Client: Which surface does this antibody Fv cover on its target, the Holliday junction resolvase from Pseudoalteromonas sp.?

Target: MKNGRNKGNSYERKLAKEFREMGFSDCKTSRYESKMLDDMKVDLTNTGFFNIQAKAVERLSPTYHEIIKSMPKDSNYNVIFHKKNHKGEVVVMSKDDFYEIVEMLINLDILKTK

Starting design: VH: EVQLQQSGPVLVKPGASVKISCKASGYEQVGPISHWVRQSNGKSLEWIGRINTWFGSGSYKHNFKDKASLTVDKSSSTAYMELHSLTSEDSAVYYCARAFLQYWGQGTTLTVSS VL: QAVVTQESALTTSPGETVTLTCRSSTGDLGLFTLANWVQEKPDHLFTGLIAGISNRLPGVPARFSGSLIGDKAALTITGAQTEDEAIYFCALWYQRRWVFGGGTKLTVL

The two are predicted to dock like this:
Amino acid sequence: MKNGRNKGNSYERKLAKEFREMGFSDCKTSRYESKMLDDMKVDLTNTGFFNIQAKAVERLSPTYHEIIKSMPKDSNYNVIFHKKNHKGEVVVMSKDDFYEIVEMLINLDILKTK
Amino acid sequence: EVQLQQSGPVLVKPGASVKISCKASGYEQVGPISHWVRQSNGKSLEWIGRINTWFGSGSYKHNFKDKASLTVDKSSSTAYMELHSLTSEDSAVYYCARAFLQYWGQGTTLTVSS
Amino acid sequence: QAVVTQESALTTSPGETVTLTCRSSTGDLGLFTLANWVQEKPDHLFTGLIAGISNRLPGVPARFSGSLIGDKAALTITGAQTEDEAIYFCALWYQRRWVFGGGTKLTVL
Repeated sequence: MKNGRNKGNSYERKLAKEFREMGFSDCKTSRYESKMLDDMKVDLTNTGFFNIQAKAVERLSPTYHEIIKSMPKDSNYNVIFHKKNHKGEVVVMSKDDFYEIVEMLINLDILKTK
Repeated sequence: EVQLQQSGPVLVKPGASVKISCKASGYEQVGPISHWVRQSNGKSLEWIGRINTWFGSGSYKHNFKDKASLTVDKSSSTAYMELHSLTSEDSAVYYCARAFLQYWGQGTTLTVSS
Repeated sequence: QAVVTQESALTTSPGETVTLTCRSSTGDLGLFTLANWVQEKPDHLFTGLIAGISNRLPGVPARFSGSLIGDKAALTITGAQTEDEAIYFCALWYQRRWVFGGGTKLTVL
């Protein structure tokens, strides 16, 4: 039995459920959906314009930068969900993509600069 | 006020490459994203791609991946679009746009004629 | 691929209220599919009017407003003026790409 693999698979299923509850009703894990999507380093499907990788590990190998670089070069925002036991969960994305979202929120008058 | 000044009109032969510039001026907050759009036959608008002028990272509509190259010169606050292997079908007016399409350059007319 | 549909032309008179519409083949407009309005005047003078369905951009006259009407984005000019004669493009921000409609030529007589 591979405890690390079971932990990672469990985390992916939890995230897929959370996305479905937000309205992404067709969201599934890539392993469930197809081998091709699983081979593309994207762990969830049908998550709008996000590509999601899920990591439930105490120490990342490869690093955040390496993971982002390996993810698809498409029009989606590449995002890592990283969970550590008893230390919470974080979301990591490139600074470029984050600032694009910030610019959009400012121009939609959702995010005020004053 | 924000102004986007583009380079002047260009007349070239098929097979050539051209480089169009877009310089932002004004001390308003415009954010980092420069979009590029072309207008063919004085009517239809087509998005080409965008570049983050702070990081130099660009992305492109699929059919422009081999046609256009976006770059930035951070020292002069100037974005560039290079167009390659030009044909008469590339004849159009090319625009840069900033701040989620709020501000537009004056356009650069490209004529590709034998 | 998203297709954006606009009226090809509309005619109004000074002082009248006119509404231009924009429909997306991708379905509902909302958080993940946003519509902007851009004005083109002679010679190639492009100016953003509305961002994200309803946000009137700085410096845009108050007579311009954006809204949703059913599944369509709408640009309303309340009390049209002769200088409002222009081509109006709807631009969808869809999957991190802009997709433009064919533009509506507004004539003010």

Consultant: Mainly a helix running from Lys95 to Leu108, rich in acidic residues, plus a patch from Ser75 to Tyr77. Target residues carry no prefix, while H: and L: mark the antibody's heavy and light chains, each numbered sequentially. All structures and binding outcomes here are computed, with no experiment behind them.

Client: Is the H:I33T + H:F100H mutant predicted to bind worse than the starting design?

Consultant: Yes, worse. H:Ile33 in CDR-H1 rests against Glu100 and Glu103, and H:Phe100 in CDR-H3 against Met104 and Asn107. The mutant cannot be placed reliably, perhaps because polar replacements weaken that packing.

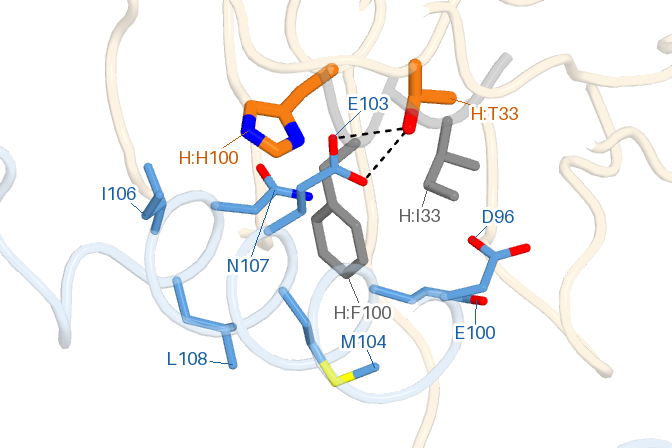
H:I33T + H:F100H near target Glu100, Glu103, Met104 and Asn107, with old side chains gray, new ones orange and target residues blue. Here and below, any dashes link polar atoms that lie close in one sampled model; the text goes by what most predictions agree on, which may be fewer bonds.

Client: Would H:F100M + L:R96T tighten or loosen the predicted grip?

Consultant: Loosen it. L:Arg96 in CDR-L3 forms salt bridges with Asp97 and Glu100 and hydrogen-bonds to the backbone of Ser75 and Asn76. Threonine lacks its reach and charge, but the H:Phe100 ring goes too, so either substitution could explain the uncertain pose.

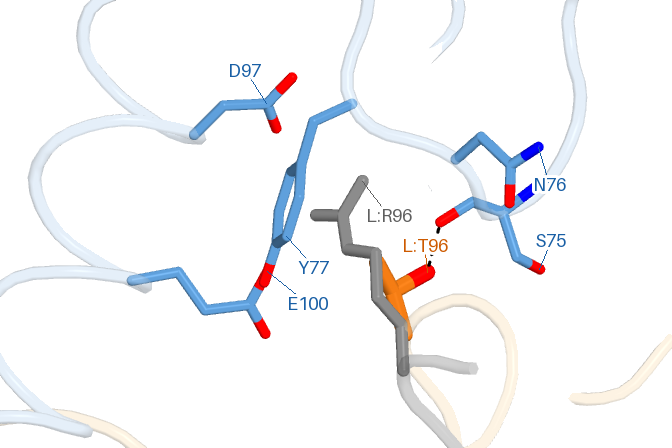
L:R96T beside target Ser75, Asn76, Asp97 and Glu100.

Client: In the model, does H:P32I + H:R50K tighten or loosen the complex?

Consultant: Neither, so the parent, our best design so far, stays. In CDR-H2, lysine keeps H:Arg50's salt bridge to Glu100 but loses the one to Asp96. In CDR-H1, where proline only grazes Glu103, H:Ile32 adds a backbone hydrogen bond to it and leans on Tyr99. Gain and loss may cancel.

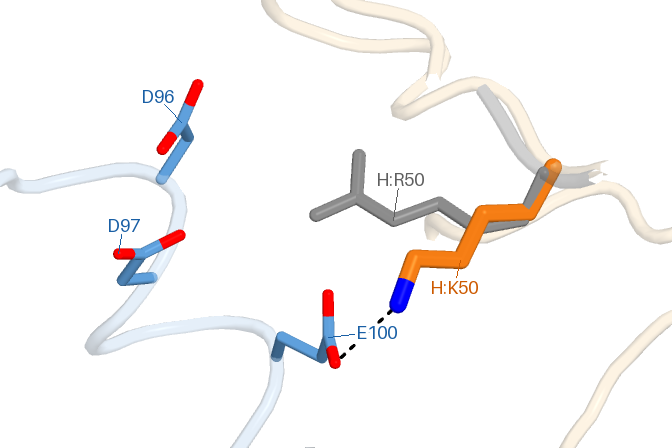
H:R50K beside target Asp96, Asp97 and Glu100.

Client: Is it true that H:R50H + H:A99I would leave binding unaffected?

Consultant: No, predicted binding drops, and no dependable pose emerges. Histidine, short and mostly neutral, is probably a poor stand-in for H:Arg50's salt bridges. Isoleucine also adds bulk in CDR-H3, where H:Ala99 just brushes Glu103 and Asn107.

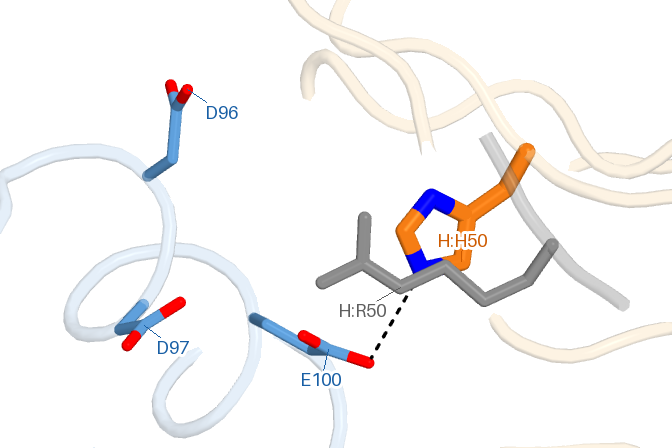
H:R50H beside target Asp96, Asp97 and Glu100.

Client: Is H:A99R + L:N55R a worse binder than the parent?

Consultant: No, it is predicted to be better and becomes the parent. In CDR-L2, L:Asn55 touches Leu108 and hydrogen-bonds to the Asn107 backbone; arginine lies against Asp109 instead. H:Arg99 only skims Glu103, Ile106 and Asn107. H:Phe100 gains packing with Glu100 and Glu103, and L:Leu34 with Asn107, while H:Ile33 loses its backbone hydrogen bond to Glu103. Added positive charge plausibly suits this acidic surface, though neither substitution can be credited alone.

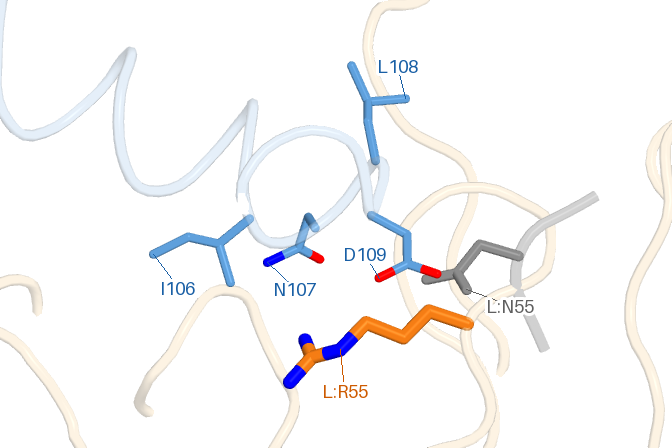
L:N55R beside target Asn107, Leu108 and Asp109.

Client: Would H:P32E + L:T33F strengthen or weaken the hold?

Consultant: Weaken it greatly in the prediction, leaving no credible pose. Glutamate brings negative charge near Glu103, and phenylalanine may be too large where L:Thr33 in CDR-L1 already meets Met104.

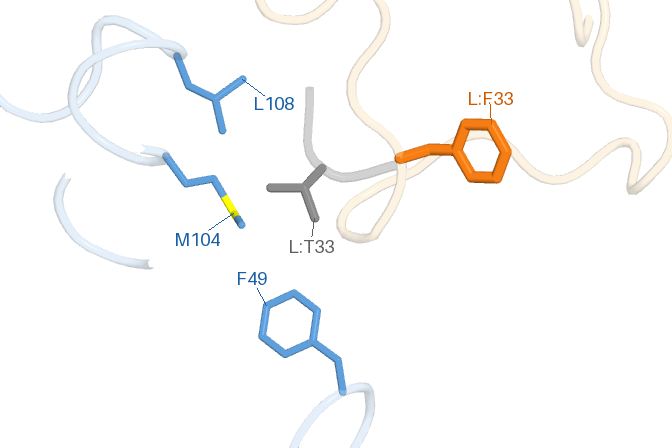
L:T33F beside target Phe49, Met104 and Leu108.

Client: Does H:R99I tighten or loosen the modelled complex?

Consultant: It loosens it sharply, and the placement becomes uncertain. Arginine's light contacts hardly explain that. Since alanine is accommodated in the starting design, branched bulk may be a problem, along with losing the charge near Glu103.

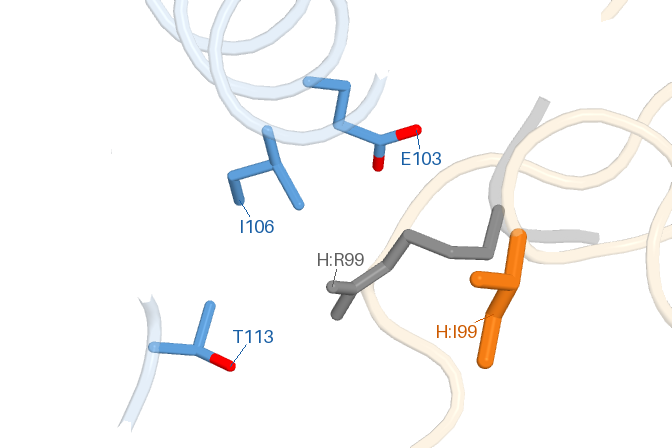
H:R99I beside target Glu103, Ile106 and Thr113.

Client: Would H:S57R leave predicted binding unaffected?

Consultant: Essentially, yes, and the parent stays. H:Ser57 in CDR-H2 hydrogen-bonds to Asp96, whereas arginine hardly reaches that residue. The bond seems dispensable, and a positive charge near an acid is no guarantee of a gain.

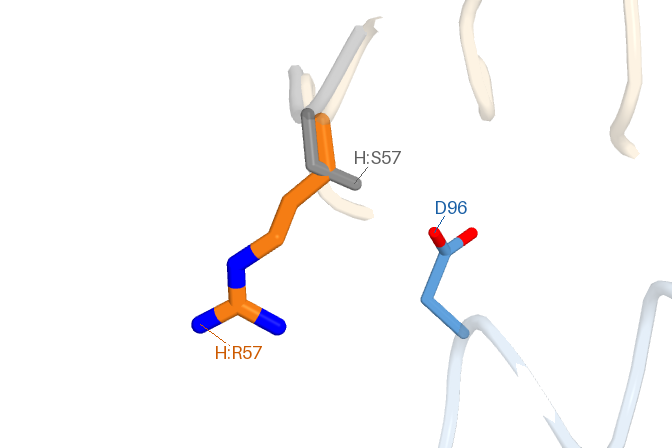
H:S57R beside target Asp96.

Client: Is L:A51L + L:R55M expected to bind worse than the parent?

Consultant: Yes, far worse, with no trustworthy pose. Methionine removes the positive charge lying against Asp109. Leucine may also crowd the framework site where L:Ala51 lightly touches Asn107.

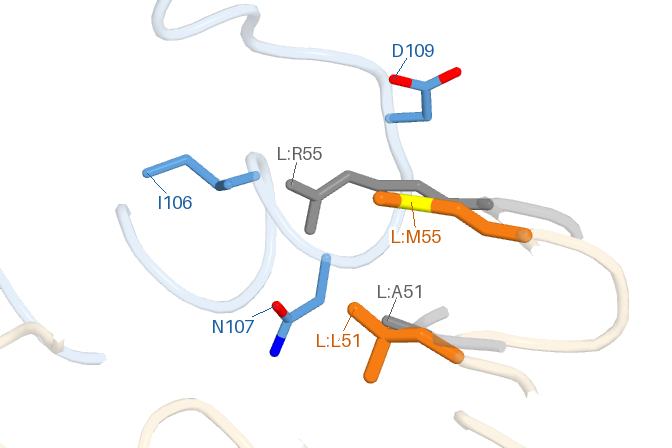
L:A51L + L:R55M near target Ile106, Asn107 and Asp109.

Client: Would H:P32W + H:R50I tighten or loosen the grip?

Consultant: Loosen it severely in the model, which cannot settle on a pose. Isoleucine cannot replace H:Arg50's salt bridges to Asp96 and Glu100, and tryptophan may not fit the proline's place by Glu103.

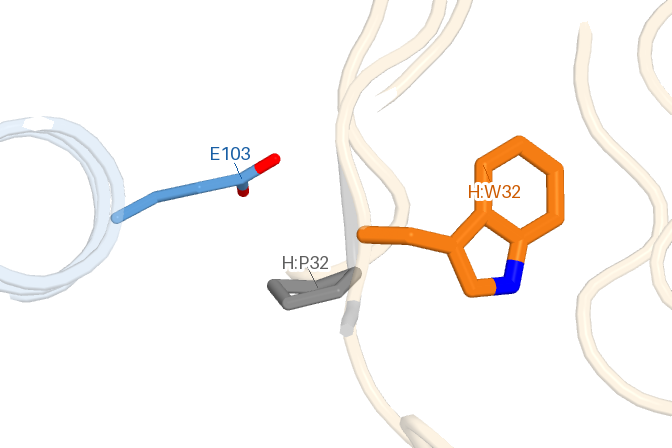
H:P32W beside target Glu103.

Client: What does H:G31T + L:G52R do to the modelled complex?

Consultant: It loosens it drastically, and the binding position is unresolved. L:Gly52 in CDR-L2 makes a backbone-to-backbone hydrogen bond with Asn107, and H:Gly31 in CDR-H1 grazes Glu103. Side chains could obstruct that close approach or reshape either loop.

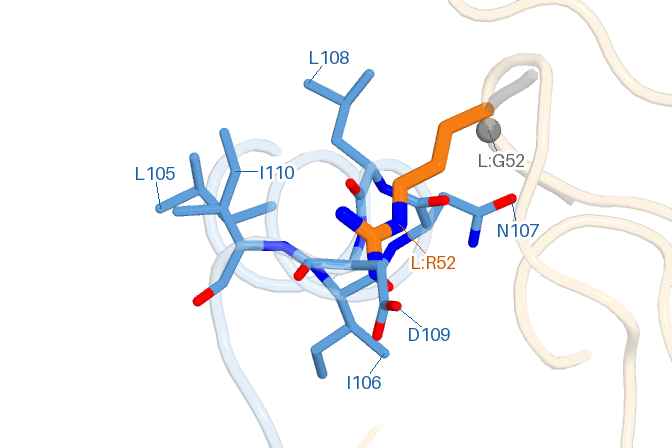
L:G52R laid onto the parent's pose, beside target Ile106, Asn107, Leu108 and Asp109.

Client: Is binding indifferent to H:W54V + H:F100R?

Consultant: No, predicted binding falls steeply, without a reliable pose. H:Trp54 in CDR-H2 packs against Tyr99, and H:Phe100 spans Glu100, Glu103, Met104 and Asn107. Valine and arginine probably cannot reproduce those broad aromatic surfaces.

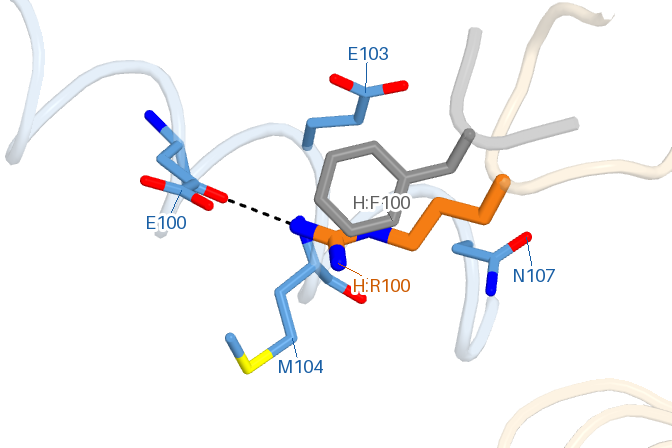
H:F100R beside target Glu100, Glu103, Met104 and Asn107.

Client: Does H:I33F + H:S57V bind worse than the parent?

Consultant: No, it is computed to bind better, and it is carried forward. H:Phe33 keeps isoleucine's contacts with Glu100 and Glu103 and extends to Tyr99. H:Val57 trades serine's hydrogen bond for packing against Asp96. L:Arg55 gains a hydrogen bond to the Asn107 backbone, while H:Phe100 lets go of Glu100. Fuller coverage of the helix may be the benefit, but the two contributions cannot be separated.

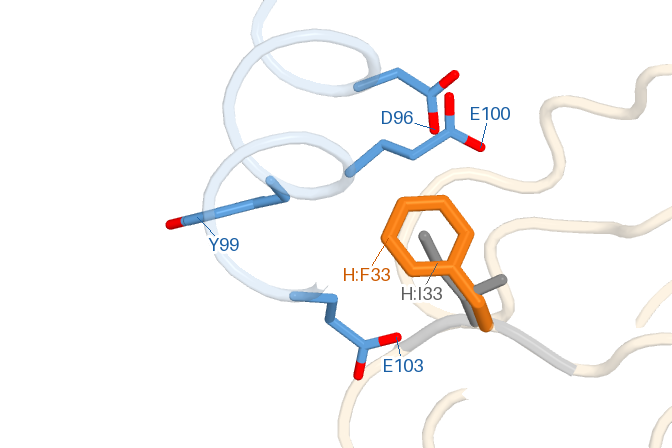
H:I33F beside target Tyr99, Glu100 and Glu103.

Client: Would H:V30R + H:F100K firm up or slacken the predicted hold?

Consultant: Slacken it greatly, leaving the pose in doubt. H:Val30 in CDR-H1 has only a glancing contact with Glu103, while lysine replaces the ring packed against Glu103, Met104 and Asn107. Every mutant lacking that ring fares worse, though always with a second substitution.

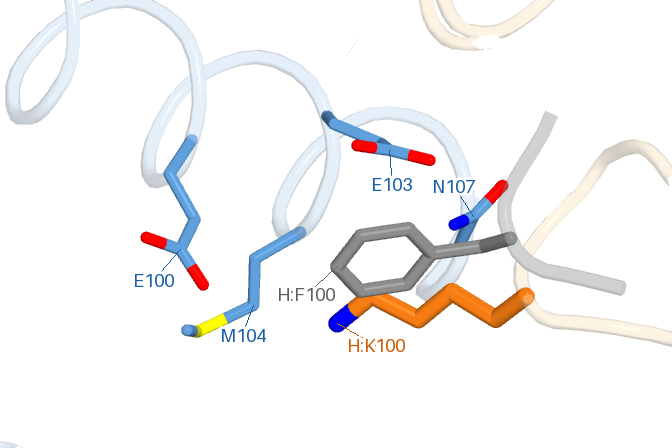
H:F100K beside target Glu103, Met104 and Asn107.

Client: In the model, does H:F55L tighten or loosen the complex?

Consultant: It tightens it, giving a new parent. At this CDR-H2 position, leucine keeps phenylalanine's packing against Lys95 and Asp96 but gives up Tyr99. The contacts do not explain the gain; a smaller side chain might fit better now that H:Phe33 also meets Tyr99.

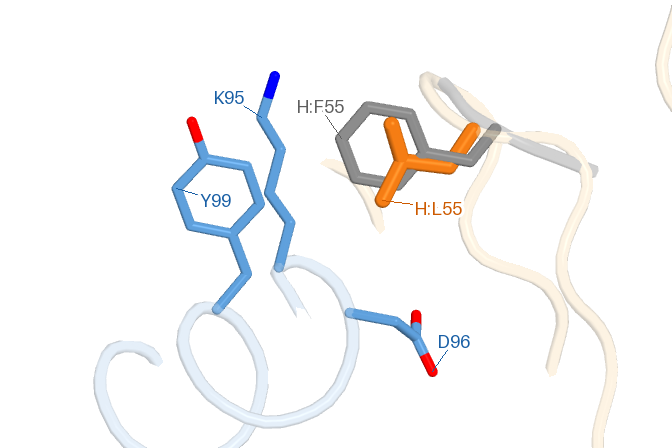
H:F55L beside target Lys95, Asp96 and Tyr99.

Client: Is it true that L:R96L would leave binding unaffected?

Consultant: No, predicted binding drops heavily, and the mutant has no convincing placement. Arginine packs against Ser75 and Tyr77, hydrogen-bonds to the Asn76 backbone and pairs with Asp97 and Glu100. Leucine cannot supply those polar links, which probably anchor this loop.

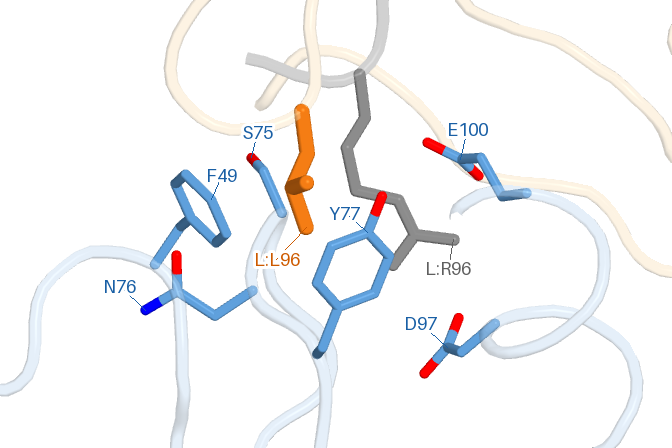
L:R96L beside target Ser75, Asn76, Tyr77, Asp97 and Glu100.

Client: Which design comes out best overall?

Consultant: The one carrying H:I33F + H:F55L + H:S57V + H:A99R + L:N55R. It is predicted to bind far better than the starting design, with a confidently modelled interface.

Final design: VH: EVQLQQSGPVLVKPGASVKISCKASGYEQVGPFSHWVRQSNGKSLEWIGRINTWLGVGSYKHNFKDKASLTVDKSSSTAYMELHSLTSEDSAVYYCARRFLQYWGQGTTLTVSS VL: QAVVTQESALTTSPGETVTLTCRSSTGDLGLFTLANWVQEKPDHLFTGLIAGISRRLPGVPARFSGSLIGDKAALTITGAQTEDEAIYFCALWYQRRWVFGGGTKLTVL

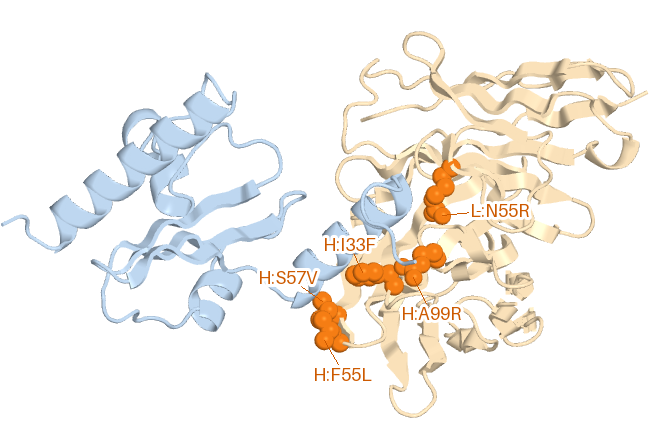
The whole final complex, with the target pale blue, the binder pale orange and side chains that differ from the start as orange spheres.

Client: So what does this target want from a binder?

Consultant: The predictions favor long, positively charged side chains facing its acids: L:Arg96 at Asp97 and Glu100, H:Arg50 at Asp96 and Glu100, L:Arg55 at Asp109, and H:Arg99, which forms a salt bridge with Glu103 in the final model. Single substitutions support L:Arg96 and H:Arg99 most directly.

They also favor aromatic packing along the helix, with H:Phe33 and H:Trp54 at Tyr99 and H:Phe100 at Met104 and Asn107, and smaller hydrophobic residues, H:Leu55 and H:Val57, around Asp96. In the final model, L:Phe32, L:Leu34 and L:Trp93 enclose Met104, while H:Asn52 and L:Asn36 hydrogen-bond to Asp96 and Asn107 respectively.

They argue against swapping those arginines for neutral residues and, less certainly because the evidence comes from paired substitutions, against replacing H:Phe100, putting an acid near Glu103, or adding bulk at L:Thr33, L:Ala51 and L:Gly52.